# Minibinder variants against a Bryopsida PC4 domain protein

The target is the transcriptional coactivator p15 (PC4) C-terminal domain-containing protein from Bryopsida.

Target sequence: MPKRKGNATNHSDEDEEGTNHNQKTISGDGDSVVAVELSRNRKVVVKKFKGKVFVDIREFFNKEGNELPGKKGISLPLDQWKMFQSHFTGIQELIQSLN

Starting minibinder sequence: SRKARDRRYKRELQRLFNYLVQDWIENGGMYGIVPKSLAEEEEVRQNAVESLAELLGVSVEEMEEMLEPDPEDQ

Folding the sequences together gives this model.
């Protein structure tokens, strides 16, 4: 029988420098992180689904004390997010033209 | 020129938006819930407009203006 004693000693006195931005972890799936709350019911969530990373902009609702994602939203796979991101300057210039 | 650049940016945004909406209509988005009627398809489009407008910090009306086809491009 191999020894069951793993190294459970995490050196808790180690401070990981440069980790100042706290990401809020959404309990439940374990692969989702709330990046931004845009309004009282809509959030930007970074999540992993079927092995791919998505940026999900979506409504959330309460059910029995739990905040759950709704059906109203859009998920951008990482390649579409990168395309959106690469056009961000142009989109901002269009927005300025409206004003 | 700035006007030509803005027109190009607008077309690229329209193309991205149309791709995202069409993917949802055909495949039901990430969750596979395919719309069953023209009214539901319009709801998909409206959800995308609302989500992107909020992400970009503009009103729905401003978002729709950016997505509106240029008459000269028709």

Every structure and binding outcome here comes from computation, not from experiment.

## Variant 1: S51Y

The starting design is the first parent sequence, and its S51, in helix 2, rests against target I57. Is the S51Y variant worse at binding than the parent?

Prediction: Yes, far worse. No reliable complex is modelled, perhaps because a tyrosine ring cannot fit where serine meets the target strand. The parent sequence stays in place unless a variant beats it.

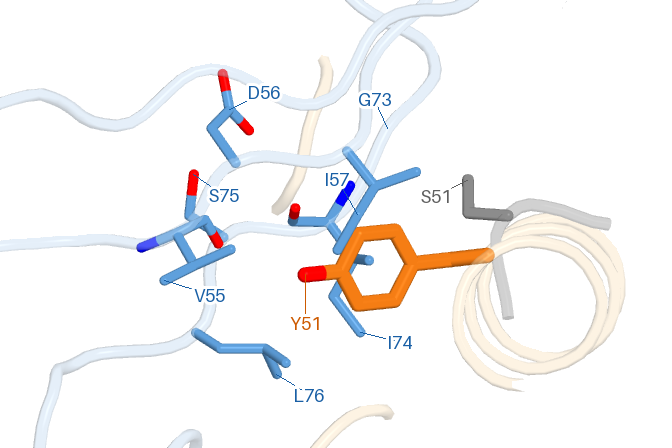
S51Y laid onto the parent's pose, with the old side chain gray, the new one orange and target residues, including I57, G73 and I74, blue. Each close-up shows one of several predicted models, with close polar atoms joined by dashes; the description keeps to bonds found in a majority of the models.

## Variant 2: R2W

Binder R2, at the start of helix 1, only grazes target S97. Is the R2W variant a stronger binder?

Prediction: No, it is a much weaker one. The model finds no dependable binding position, a loss that so faint an original contact does not explain.

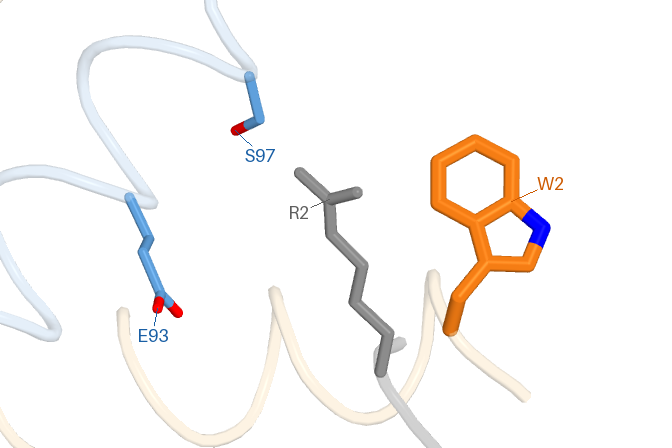
R2W with target E93 and S97.

## Variant 3: E12F

In binder helix 1, E12 lies against target H87. Does E12F improve or worsen binding?

Prediction: It worsens it. The variant's placement is uncertain, so its contacts cannot be read. Glutamate may be a better partner for the polar histidine than a nonpolar ring is.

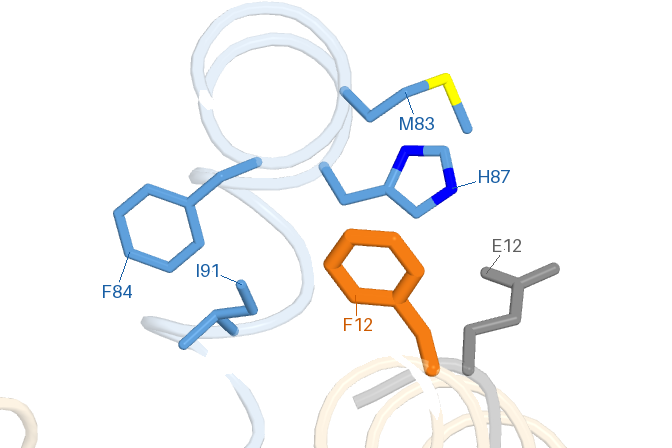
E12F with target M83, F84, H87 and I91.

## Variant 4: K10I

Binder K10, also in helix 1, touches target L94. What would you expect from K10I?

Prediction: Expect much weaker binding, with no well-defined complex. Lysine's carbon chain can already meet a leucine, and isoleucine may sacrifice useful reach or surface charge.

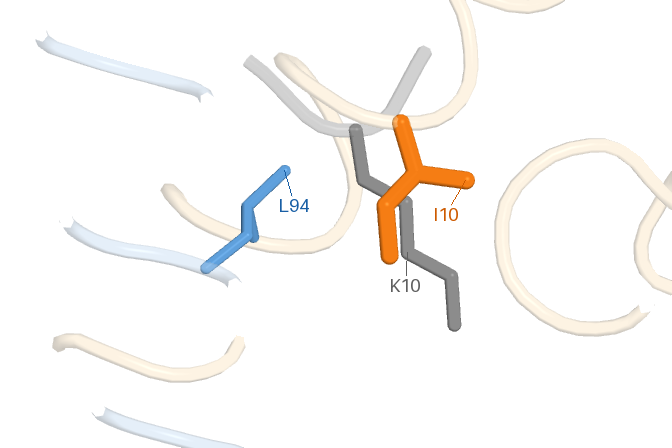
K10I beside target L94.

## Variant 5: L55I

L55 in binder helix 2 sits against the aromatic target residues W81 and F84. If L55I went into the binder, would the complex be more or less stable?

Prediction: Far less stable. The binder no longer docks convincingly. Isoleucine is as large as leucine but branches nearer the backbone, which suggests that shape matters here.

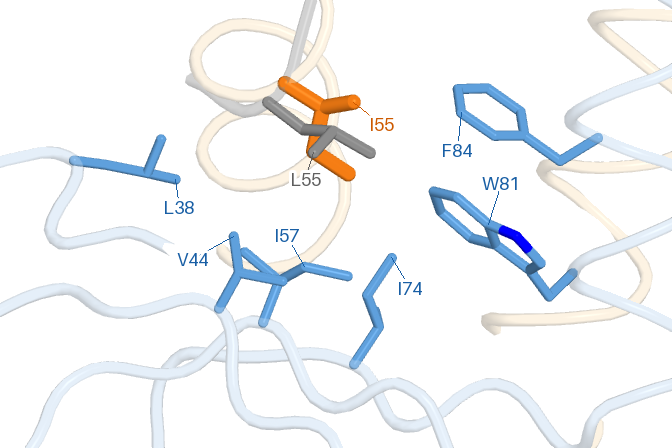
L55I among target L38, I57, W81 and F84.

## Variant 6: S51I

S51I puts a branched hydrophobic side chain where the binder's serine meets target I57. How would you describe its impact on binding?

Prediction: Strongly negative, most likely. No trustworthy arrangement emerges. As with tyrosine, crowding is a plausible cause, even though the target neighbor is itself hydrophobic.

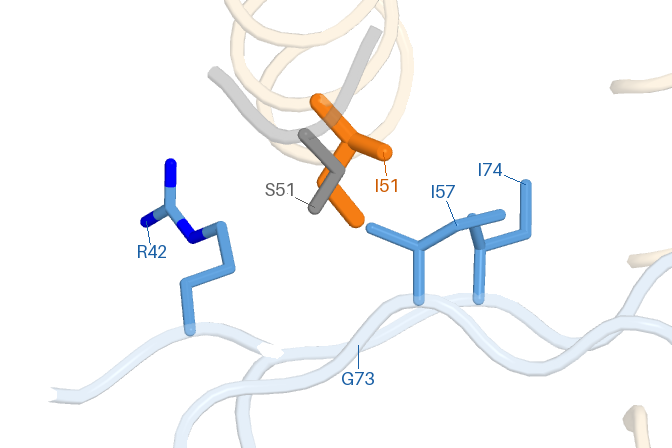
S51I with target R42, I57, G73 and I74.

## Variant 7: E54K

E54 in binder helix 2 touches target L38 and R42, hydrogen-bonds to S39 and forms a salt bridge with R42. Is the E54K variant worse at binding than the parent sequence?

Prediction: Yes, much worse. The model cannot place it reliably. Reversing the charge probably turns attraction to target R42 into repulsion.

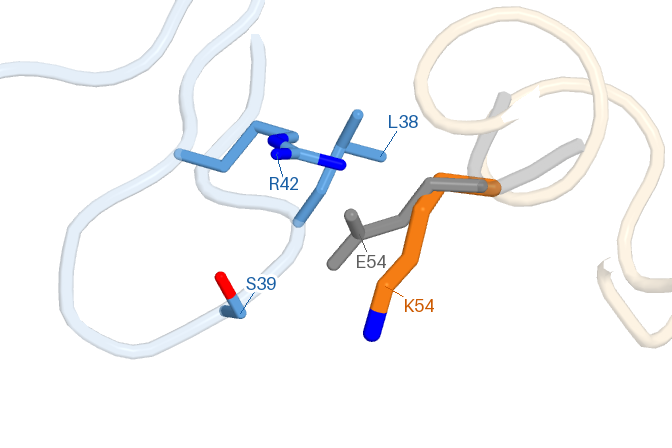
E54K near target L38, S39 and R42.

## Variant 8: M66V

From binder helix 3, M66 reaches L94, I95 and L98 on a target helix. Is the M66V variant a stronger binder?

Prediction: No, it is far weaker, and its binding position is unresolved. Valine may be too short to cover this hydrophobic patch.

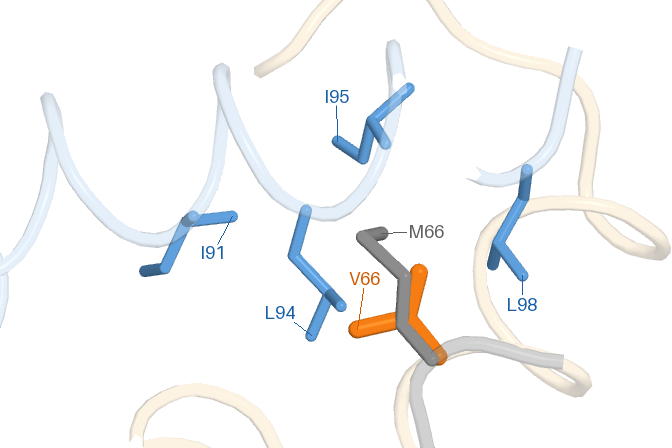
M66V with target I91, L94, I95 and L98.

## Variant 9: E12R

E12R reverses the charge of the binder residue that contacts target H87. Does this mutation improve or worsen binding?

Prediction: It worsens it greatly, leaving no credible complex. With phenylalanine also losing ground, the site appears to prefer an acidic or less bulky side chain.

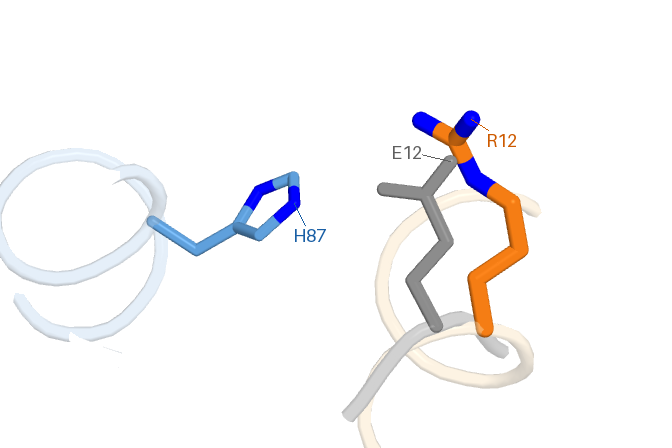
E12R beside target H87.

## Variant 10: K10F

K10F replaces the binder lysine lying on target L94 with an aromatic residue. What would you expect against the target?

Prediction: Expect much weaker binding. Docking is again uncertain. Both hydrophobic replacements fare badly, so lysine's charge or flexibility may matter more than extra nonpolar surface.

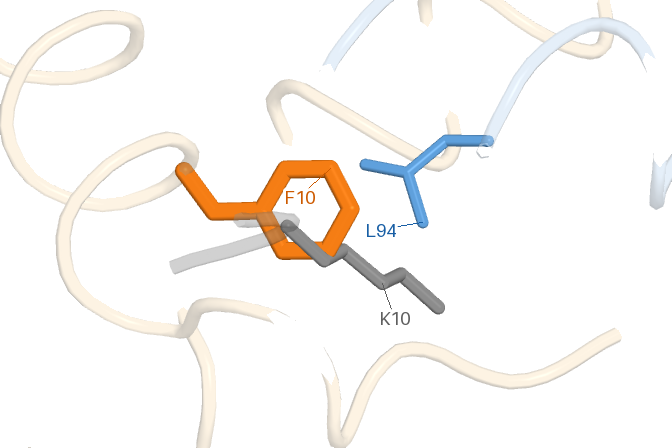
K10F beside target L94.

## Variant 11: M66Y

Binder M66 spans target L94, I95 and L98. With M66Y, would the complex be more or less stable?

Prediction: Much less stable, without a settled binding position. A rigid ring with a polar tip does poorly, as does short valine, suggesting that the patch suits methionine's long, pliable, nonpolar chain.

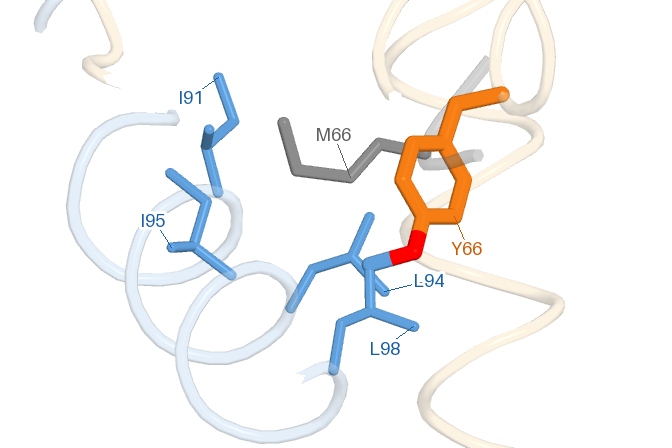
M66Y with target I91, L94, I95 and L98.

## Variant 12: L20F

L20 in binder helix 1 contacts target I74, L76 and Q80. How would you describe the impact of L20F on binding?

Prediction: Strongly positive, most likely. F20 keeps target L76 and Q80 and trades I74 for F84. Nearby, binder L16 shifts from target F84 to H87, and binder Y19 picks up target M83. The larger ring probably fills the hydrophobic space between the target's strand and helix more completely. L20F joins the parent sequence.

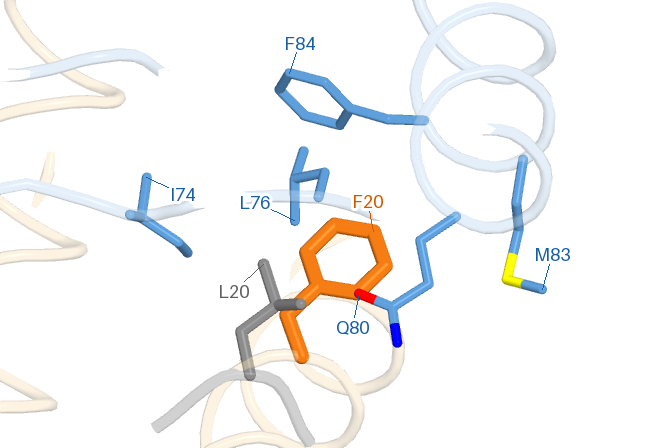
L20F among target I74, L76, Q80, M83 and F84.

## Variant 13: L55D

In the new parent sequence, binder L55 touches target I57, W81 and F84. Is the L55D variant worse at binding than this parent?

Prediction: Yes, far worse. No reliable complex forms in the model, probably because burying a carboxylate among nonpolar side chains strips it of water without supplying a partner.

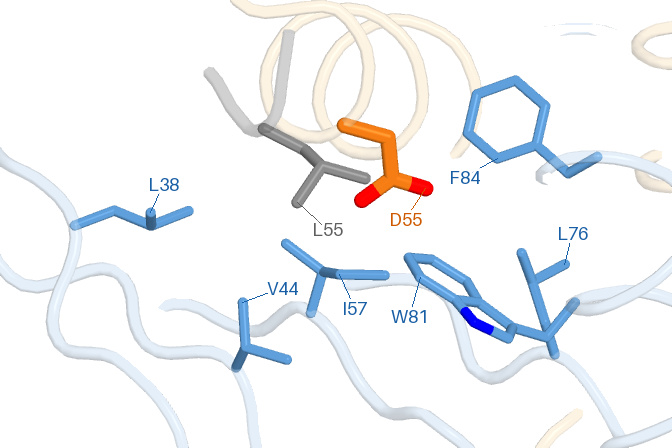
L55D laid onto the parent's pose, with target I57, W81 and F84.

## Variant 14: E54A

Binder E54 still touches target L38, hydrogen-bonds to S39 and pairs with R42. Is the E54A variant a stronger binder?

Prediction: Yes, stronger. A54 only brushes target L38 and R42, while binder L16 regains target F84. The polar bonds may have done little to repay the cost of confining glutamate, whereas alanine is compact, favors a helix and adds no positive charge beside R42. The parent sequence becomes L20F+E54A.

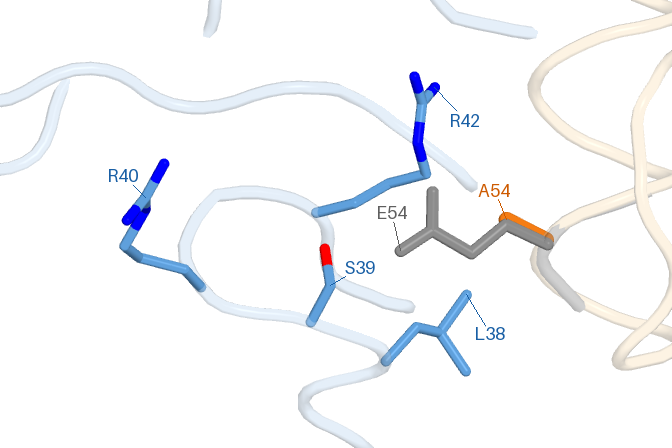
E54A near target L38, S39, R40 and R42.

## Variant 15: W24E

W24, late in binder helix 1, lies on target I74 and S75 in the current parent. Does W24E improve or worsen binding?

Prediction: It improves it. E24 keeps target I74 and hydrogen-bonds to S75. In the binder's loop, M30 gains contacts with target D56 and S75, including a backbone hydrogen bond to S75, and both M30 and Y31 leave target F49. Removing the bulky ring may let this region settle against the strands. The parent sequence becomes L20F+W24E+E54A.

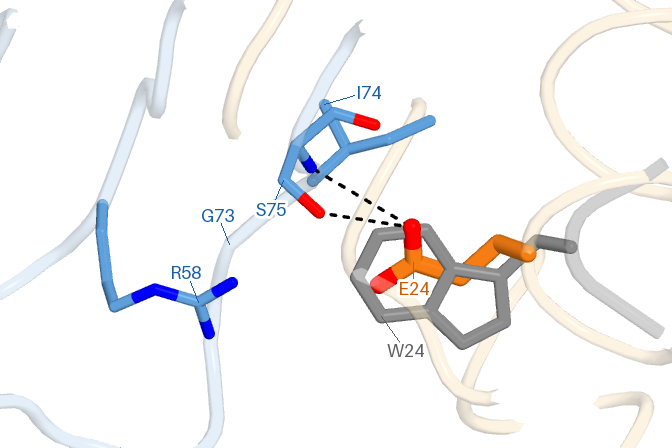
W24E with target R58, G73, I74 and S75.

## Variant 16: L56R

L56 in binder helix 2 nestles against target F84 and I91. What would you expect from L56R?

Prediction: Expect far weaker binding. The variant has no dependable placement, likely because a long, charged arginine is poorly suited to this hydrophobic site.

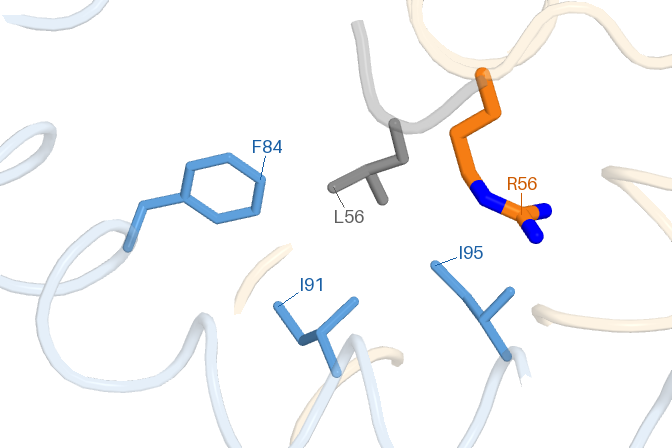
L56R with target F84, I91 and I95.

## Variant 17: F20S

Binder F20 contacts target L76, Q80 and F84. If F20S went into the binder, would the complex be more or less stable?

Prediction: Far less stable. S20 touches only target I74, and other contacts rearrange, with binder Y9 and L13 both losing target L94. Serine probably leaves a cavity, consistent with phenylalanine's advantage over leucine.

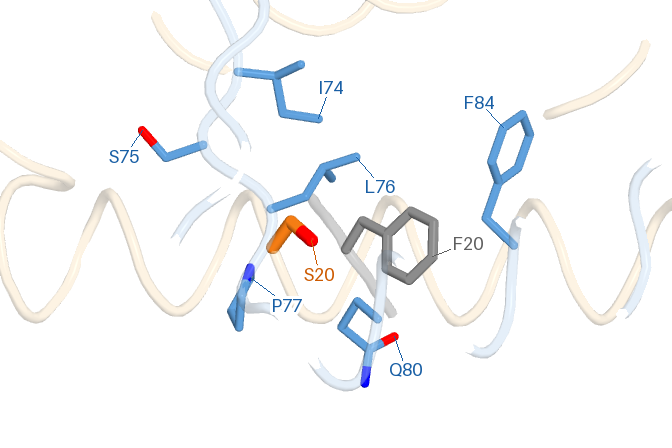
F20S among target I74, L76, Q80 and F84.

## Variant 18: A54W

Binder A54 now rests on target R42. How would you describe the impact of A54W on binding?

Prediction: Negative, most likely. W54 reaches target R58 and E59 as well as R42. However, binder S51 moves its hydrogen bond from the backbone of target I57 to that of G73, binder E24 loses its bond to target S75, and binder M30 stops packing there. The added bulk seems to disturb the fit elsewhere.

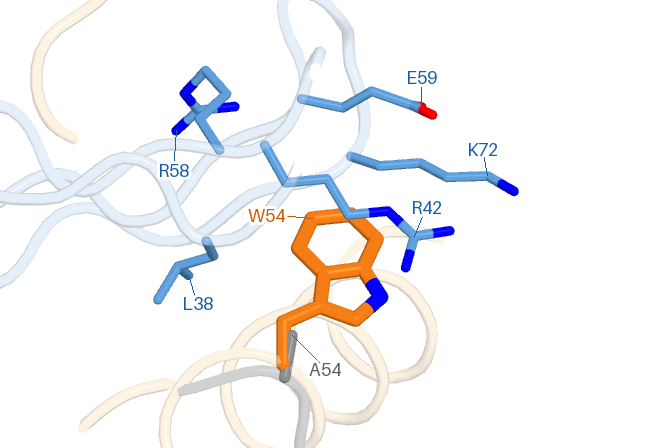
A54W with target L38, R42, R58, E59 and K72.

## Variant 19: E24R

Binder E24 touches target I74 and hydrogen-bonds to S75. Is the E24R variant worse at binding than the parent sequence?

Prediction: No, they are comparable. R24 makes no lasting target contact. Binder M30 returns to target F49, losing D56 and its backbone bond to S75, while binder Y31 switches its hydrogen bond from target D56 to K47. The gain from W24E may therefore owe more to removing tryptophan than to any particular new bond. The parent keeps E24.

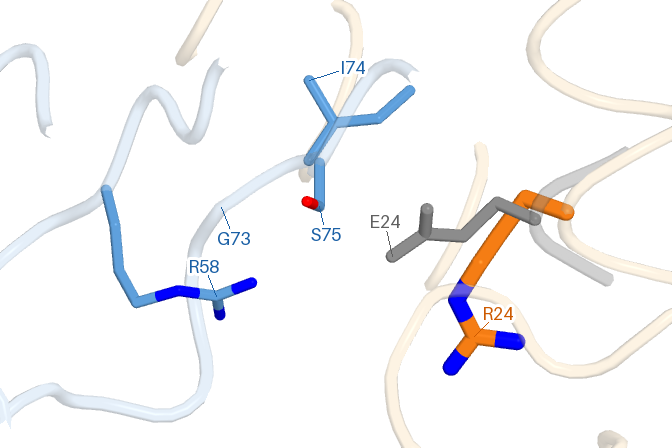
E24R with target R58, G73, I74 and S75.

## What this target wants from a binder

The best design overall is L20F+W24E+E54A, with a confidently modelled interface and far better predicted binding than the start.

Final sequence: SRKARDRRYKRELQRLFNYFVQDEIENGGMYGIVPKSLAEEEEVRQNAVESLAALLGVSVEEMEEMLEPDPEDQ

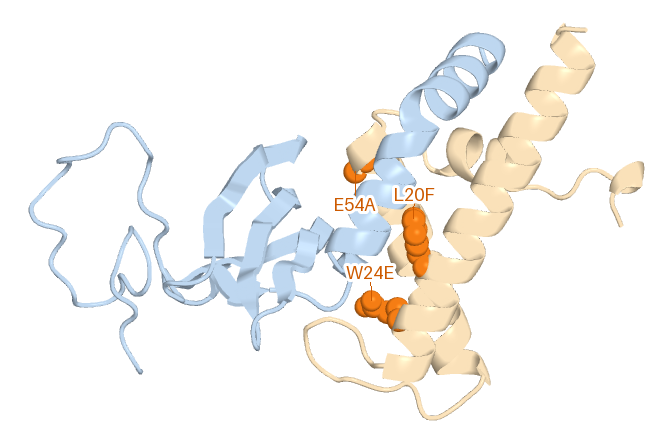
The final complex, with the target pale blue, the binder pale orange and the side chains changed by L20F+W24E+E54A as orange spheres.

The predictions favor a closely fitted hydrophobic core around target F84. Binder position 20 does best with phenylalanine, less well with leucine and poorly with serine. Leucines at binder positions 55 and 56 meet target W81, F84 and I91, while flexible M66 covers target L94, I95 and L98. Binder Y9, L13, L16, Y19 and L52 extend this surface, and M30 and Y31 lie on the target's strands, though no variant tests these residues.

Where binder helix 2 meets the strands, the predictions favor small side chains: serine at 51, bonded to the backbone of target I57, and alanine at 54, even at the cost of a salt bridge. In helix 1 they favor keeping K10 and E12, and a long polar residue of either charge at 24.

The modelled results argue against charges at binder positions 55 and 56, isoleucine at 55, bulk at 51 or 54, lysine facing target R42, and valine or tyrosine at 66. They also discourage hydrophobic replacements for the binder's charged residues at 2, 10 and 12, although those are tested only in the starting design.